# Substitutions in a nanobody against a cyanobacterial polyketide cyclase/dehydrase

The target is a protein from Cyanophyceae annotated as a polyketide cyclase/dehydrase. Its site is a largely nonpolar patch near the N-terminus of the sequence shown, built around a helix and neighboring loops.

Target sequence: MNAAEQVTDFQLASKIAAVVNLFRSKFPDAKADMKPWANDPDTREWMDPDSIDIGFHLPGWSPRFQSRSILVQIRFYRDPLEASHRAIGIDVAGFTHQGEQWRFSTVGNWEFEGRAQPKEAIADQLREFCRQSFDLFNAETPA

Starting nanobody (VHH): DVQLQASGGGSVQAGGSLRLSCVASQNLGFSYGFGWYRQVPGSQRERVALIVIGVTFYAGSVEGRFTISRDNAKNSIYLQMNNLKPEDSAVYYCRAERSDSYWGQGTQVTVSS

Computed backbone of the complex, before any changes:
Amino acid sequence: MNAAEQVTDFQLASKIAAVVNLFRSKFPDAKADMKPWANDPDTREWMDPDSIDIGFHLPGWSPRFQSRSILVQIRFYRDPLEASHRAIGIDVAGFTHQGEQWRFSTVGNWEFEGRAQPKEAIADQLREFCRQSFDLFNAETPA
Amino acid sequence: DVQLQASGGGSVQAGGSLRLSCVASQNLGFSYGFGWYRQVPGSQRERVALIVIGVTFYAGSVEGRFTISRDNAKNSIYLQMNNLKPEDSAVYYCRAERSDSYWGQGTQVTVSS
Repeated sequence: MNAAEQVTDFQLASKIAAVVNLFRSKFPDAKADMKPWANDPDTREWMDPDSIDIGFHLPGWSPRFQSRSILVQIRFYRDPLEASHRAIGIDVAGFTHQGEQWRFSTVGNWEFEGRAQPKEAIADQLREFCRQSFDLFNAETPA
Repeated sequence: DVQLQASGGGSVQAGGSLRLSCVASQNLGFSYGFGWYRQVPGSQRERVALIVIGVTFYAGSVEGRFTISRDNAKNSIYLQMNNLKPEDSAVYYCRAERSDSYWGQGTQVTVSS
């Protein structure tokens, strides 16, 4: 679901914000979008209630990214003991007006799939982003 | 102890604009989250907007019309409210939160048709 709709408290907002700031530190020209999905019946059918979805819009179509927009999906479960969220996987997908061009998932084999894939330098940064985001989202709060 | 002072409320006709301000009594670190909430008598406070480490979040009812911002140099948090509607009428409260939580006094916003 859209990150804007999943935010229930400051703790979750802080985790999402940390991931957003990490993406923008690596890709400073990207604009974050907390509501990448339109609010219509067909789009709602595709939304996963157990994911936090964040859009990142590039200034235009990028040959390095092989996309115009990047979707980051943080798959989570709720910790019943602490009412907290733990990330169990992160997907990153590249989009154009023609739809999804490529996808990367940490729950698979850490490989890119699709017709057009990011150039190697960008692919390496996206892999590192996913590793760091997983740690940031799941970090234990100090006492 | 931290004190938050909210201001900028008032009466405006529908379609109008207001800018709310919230001034903290001391410099709160960048790691503090800030938010605006609103309450109509007889209802629970509802989240309007949050800003956390430079990332903003909005309630669906105000998306595209309201903008939250933070000025660290002035220890201030703002809510720019555009295209106001009668259903935006409420007492607006600012909040700061990290490990501890602080609430400001409310400021009344009244939007007439």

Numbering is sequential along each chain and follows no antibody scheme. All structures and binding changes here are computed predictions, not laboratory measurements.

In the starting model, the binder's CDR2 lies along the target helix from F10 to N21, while CDR3 reaches target F10. Every substitution is in the binder, and each variant is built from the best design so far.

## I53F+E97V

Binder I53 rests on target A17 and A18 and makes a backbone hydrogen bond to N21, while binder E97 touches target F10. In summary, predicted binding moves sharply downward. The variant has no reliable placement, so contacts cannot show which substitution is responsible.

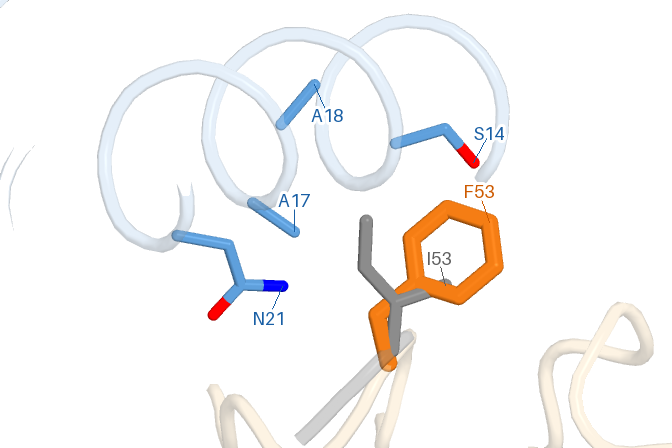
I53F beside target S14, A17, A18 and N21, with the old side chain gray, the new one orange and target residues blue. In every panel, a dashed line is a polar contact in that particular model; the text counts only contacts that most of the models share.

## F57P+Y58N

Binder F57 sits among target V7, A13, I16 and M34, and its neighbor Y58 grazes target A4. If this pair goes ahead, the starting design is expected to remain by far the better binder. No dependable complex emerges. Two aromatic rings are lost, and proline may also distort the CDR2 backbone.

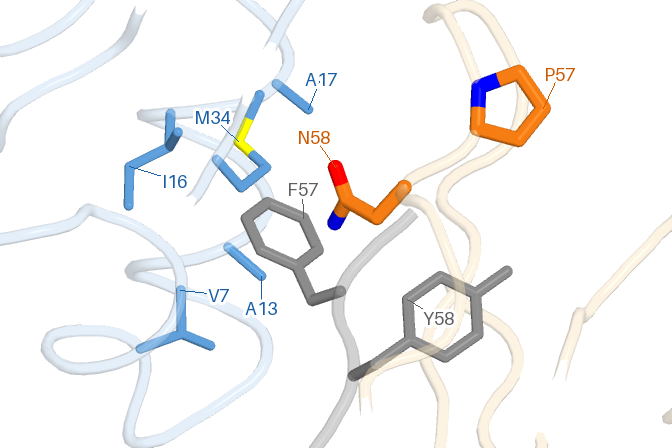
F57P+Y58N laid onto the earlier pose, near target V7, A13, I16 and M34.

## F57R+Y58Q

The same two rings, one in the nonpolar cluster and one beside target A4, give way to long polar side chains. In terms of predicted binding, this is a large step backward. The docking is uncertain, but arginine's charge is plausibly a poor match for such greasy surroundings.

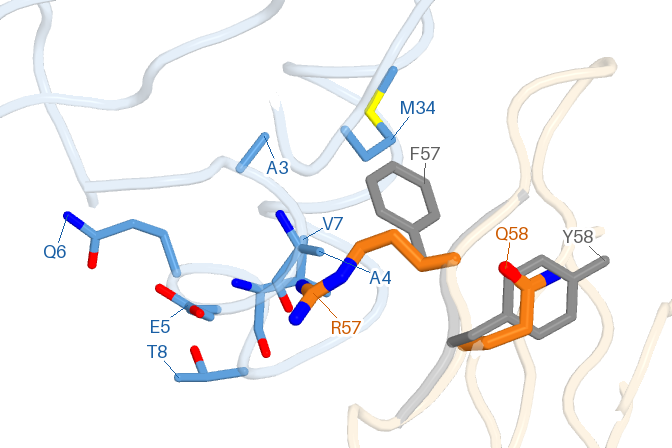
F57R+Y58Q laid onto the earlier pose, near target A3 through T8 and M34.

## I53H+F57M

Histidine replaces the isoleucine on target A17 and A18, and methionine replaces the ring against target I16 and M34. This variant's modelled binding falls far short of the starting design's, and its position is unresolved. Added polarity at binder position 53 or lost ring packing at 57 could each contribute.

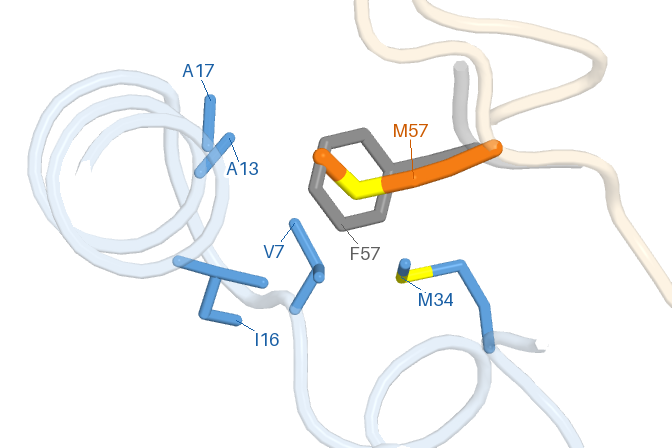
F57M with target V7, A13, I16, A17 and M34.

## I53T+F57L

Binder I53, on the target helix, becomes a smaller, polar threonine, while F57, in the nonpolar cluster, becomes leucine. The thing to know about this pair is that it greatly weakens the predicted interaction. There are no trustworthy new contacts to read. Hydrophobicity alone may be insufficient at position 57, although threonine could also be at fault.

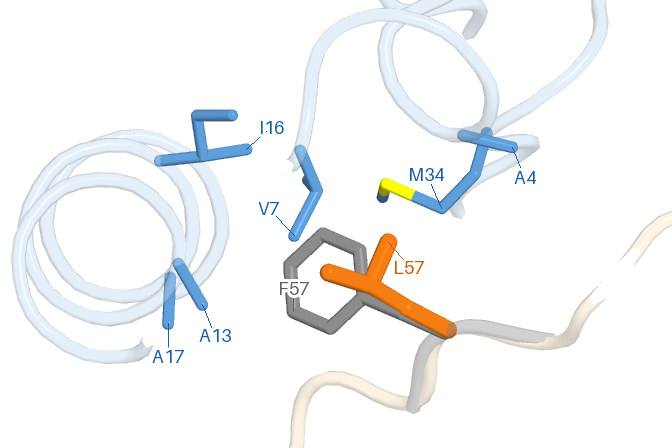
F57L laid onto the earlier pose, near target V7, A13, I16 and M34.

## V52L

Binder V52 nestles against target F10, A13, S14 and A17, and leucine adds one carbon. The computed binding outlook is strongly negative. With no settled complex to inspect, the likely explanation is crowding: valine lies close to the helix, and a longer side chain may push CDR2 away.

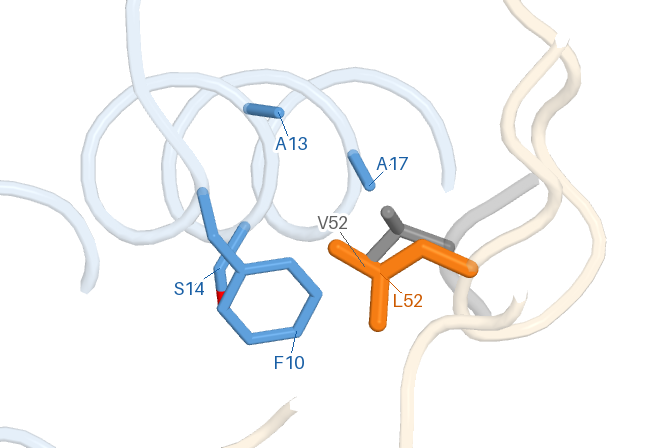
V52L with target F10, A13, S14 and A17.

## Y32W+E97S

Binder Y32, in CDR1, makes no persistent target contact, whereas E97, in CDR3, leans on target F10. In summary, predicted binding moves upward, and both substitutions are carried forward in the best design so far.

Binder S97 still touches target F10, and W32 forms no lasting contact, so the contacts do not explain the gain. Removing a charge beside a nonpolar ring may help, but tryptophan could also act indirectly.

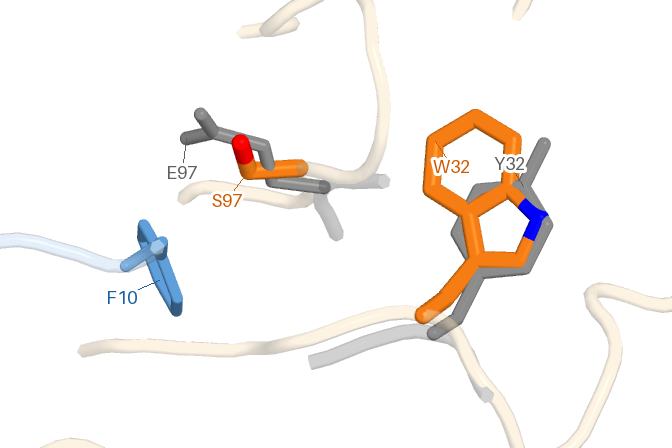
Y32W+E97S with target F10.

## F57M

Methionine now replaces binder F57 on its own, facing target V7, A13, I16 and M34. If it goes ahead, the best design so far is predicted to remain much the better binder. The variant cannot be placed reliably. This isolated change suggests that a flexible nonpolar chain cannot stand in for a broad, rigid ring.

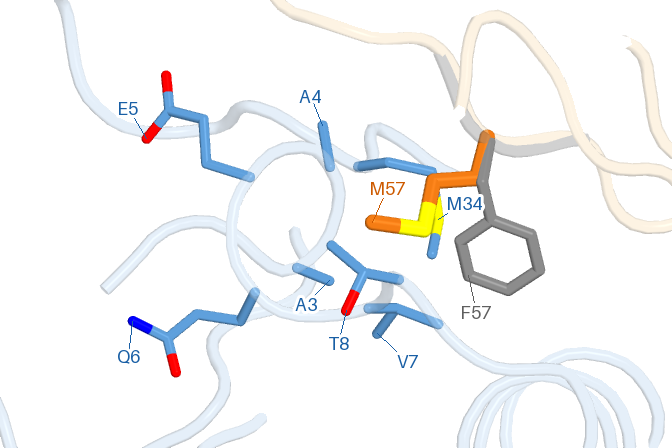
F57M laid onto the earlier pose, near target A3 through T8 and M34.

## L50R+F57M

Binder L50, which touches target F10, becomes arginine, and methionine again replaces the ring in the nonpolar cluster. For modelled binding, this is a major step backward, leaving no credible arrangement. Because F57M alone is already so costly, the result says little about arginine.

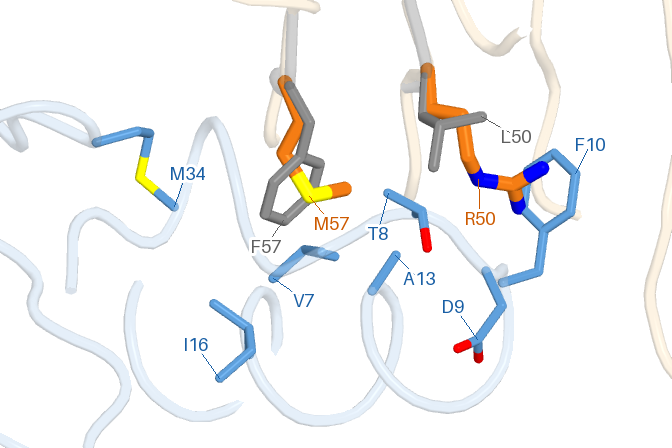
L50R+F57M laid onto the earlier pose, near target V7, F10, A13, I16 and M34.

## F57Y

Tyrosine keeps the binder ring that meets target V7, A13, I16 and M34 and adds a hydroxyl. The variant's predicted binding badly underperforms that of the best design so far. Its geometry is uncertain, but the hydroxyl probably lacks either room or a hydrogen-bond partner. Aromatic character alone does not appear to be enough.

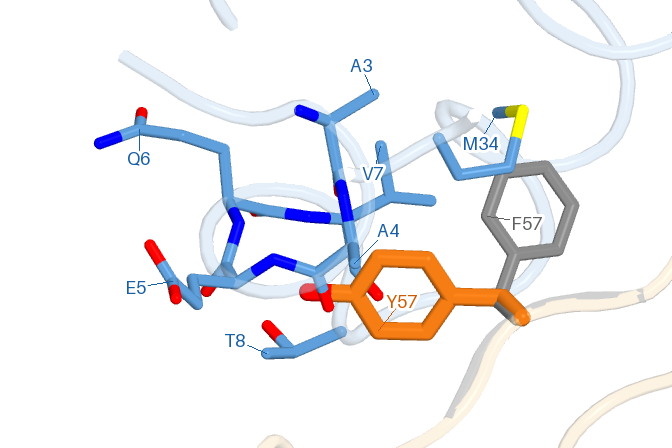
F57Y laid onto the earlier pose, near target A3 through T8 and M34.

## G35Y

Binder G35, in CDR1, only brushes target F10. The main point about putting tyrosine here is that it severely weakens the computed interaction. No clear binding mode remains. A large ring may take up the space that target F10 needs, or disturb the nanobody's own packing.

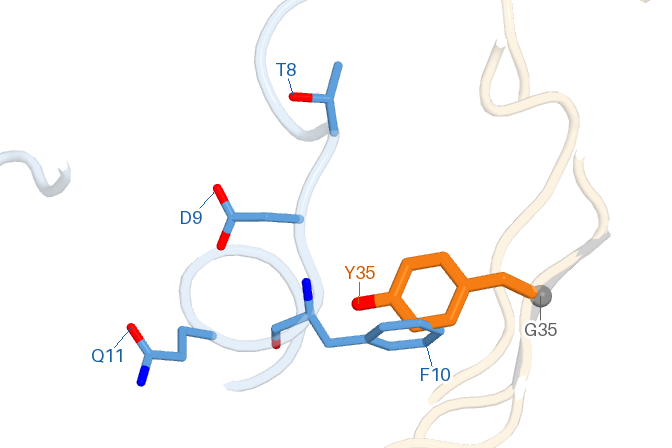
G35Y laid onto the earlier pose, near target T8, D9, F10 and Q11.

## V52I

In the best design so far, binder V52 contacts target F10, S14 and A17. Isoleucine preserves its branching near the backbone while adding a carbon. The predicted outlook is strongly negative, with no well-defined complex. Since leucine fares similarly, size seems a likelier problem than branching.

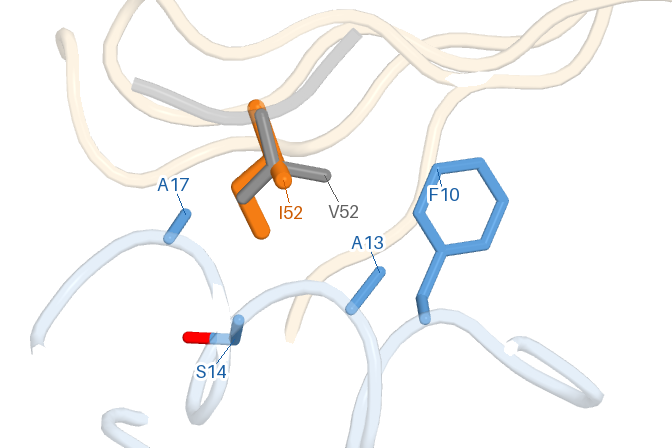
V52I with target F10, A13, S14 and A17.

## Y58W

Binder Y58 makes only glancing contact with target A4, and tryptophan offers a larger ring system. In summary, predicted binding moves sharply upward, and Y58W joins Y32W+E97S in the best design so far.

W58 lies against target A4 and M34 and forms a backbone-to-backbone hydrogen bond with A4. Elsewhere, binder R47 gains a hydrogen bond to the backbone of target E5, binder L50 reaches target T8, and binder F57 reaches target A4. The broader ring probably helps seat the target's N-terminal segment against the nanobody.

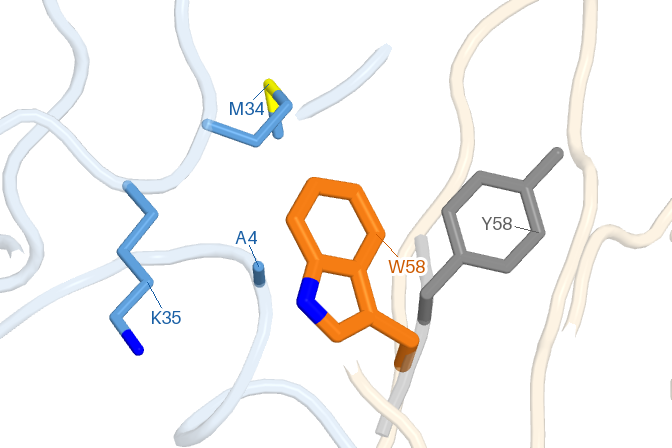
Y58W with target A4, M34 and K35.

## I53Y+W58Y

Binder I53 touches target A17 and hydrogen-bonds to N21, while binder W58 spans target A4 and M34. If both become tyrosine, the best design so far is expected to remain the better binder.

Y53 keeps those contacts and adds target S14, and binder V52 regains target A13. However, Y58 only skims target A4, and the links from binder R47, L50 and V55 to target E5, T8 and M34, respectively, disappear. Undoing Y58W likely explains the decline, leaving the effect of I53Y itself unknown.

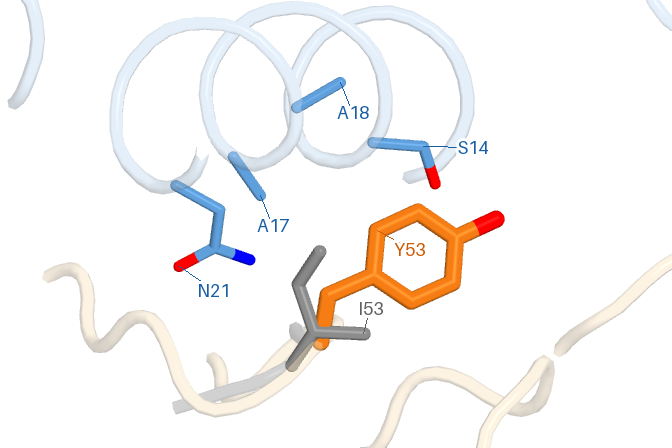
I53Y with target S14, A17, A18 and N21.

## G35R+S97R

Binder G35 lies at the edge of target F10, and binder S97 rests against that ring. In terms of predicted binding, arginine at both positions is a large step backward. The model finds no convincing fit. Two bulky, positively charged side chains may crowd this nonpolar spot, although their effects cannot be separated.

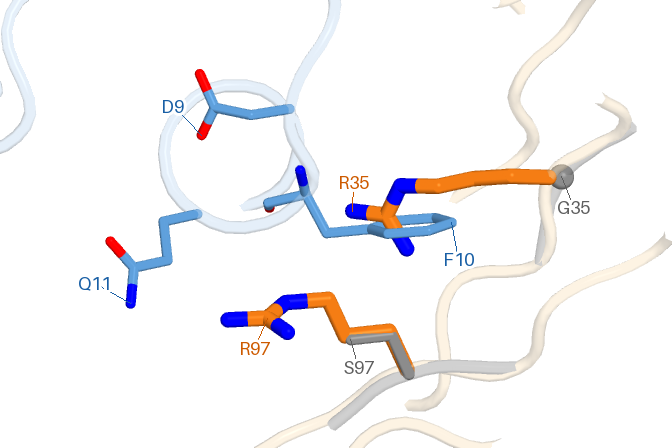
G35R+S97R laid onto the earlier pose, near target D9, F10 and Q11.

## F30Y+S97N

Binder F30, in CDR1, has no consistent contact with the target, while S97 touches target F10. This variant's modelled binding outperforms that of the best design so far, and both substitutions are kept.

Binder N97 maintains the contact with target F10, and Y30 gains no stable one, so the contacts leave the improvement unexplained. Asparagine may cover the ring better while remaining neutral, or tyrosine may influence the shape of CDR1.

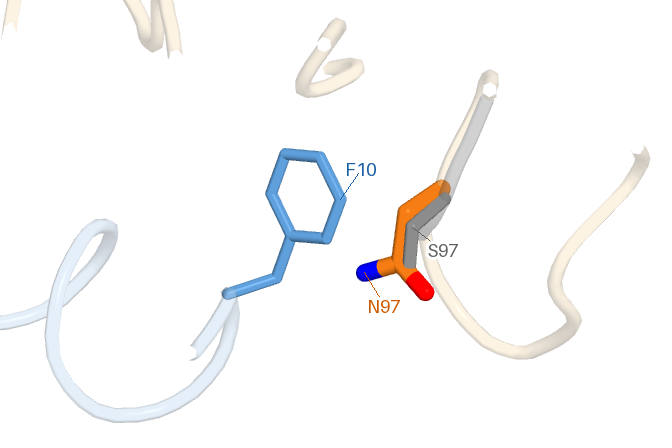
S97N with target F10.

## The design with F30Y+Y32W+Y58W+E97N

The best design overall carries these four substitutions. It is predicted to bind far better than the starting nanobody, and its interface is modelled with confidence.

Final sequence: DVQLQASGGGSVQAGGSLRLSCVASQNLGYSWGFGWYRQVPGSQRERVALIVIGVTFWAGSVEGRFTISRDNAKNSIYLQMNNLKPEDSAVYYCRANRSDSYWGQGTQVTVSS

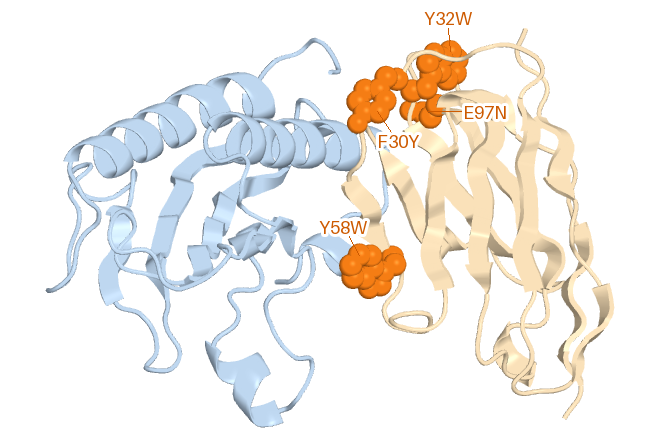
The final complex, with the target pale blue, the binder pale orange and side chains that differ from the start shown as orange spheres.

## What this target wants from a binder

The predictions favor a closely fitted, nonpolar CDR2. Binder position 57 prefers phenylalanine against target A4, V7, A13, I16 and M34, while tryptophan at 58, beside target A4 and M34, gives the clearest gain. Position 52 favors a compact valine. Binder I53 and V55 cover the target helix around A17 to N21, though no variant tests either alone.

Around target F10, the favored design places binder Y37, L50, V52, R95 and N97, and keeps glycine at 35. A small, neutral polar residue seems to suit position 97, but both gains there come paired with CDR1 substitutions. The framework adds polar contacts: binder R47 hydrogen-bonds to the backbone of target A4, E5 and V7, and binder E63 forms a salt bridge with target K35, despite lying near the like-charged E5.

The predictions argue against enlarging binder V52 or G35, replacing F57 even with methionine or tyrosine, and giving up W58. More tentatively, they discourage adding bulky, charged side chains around target F10.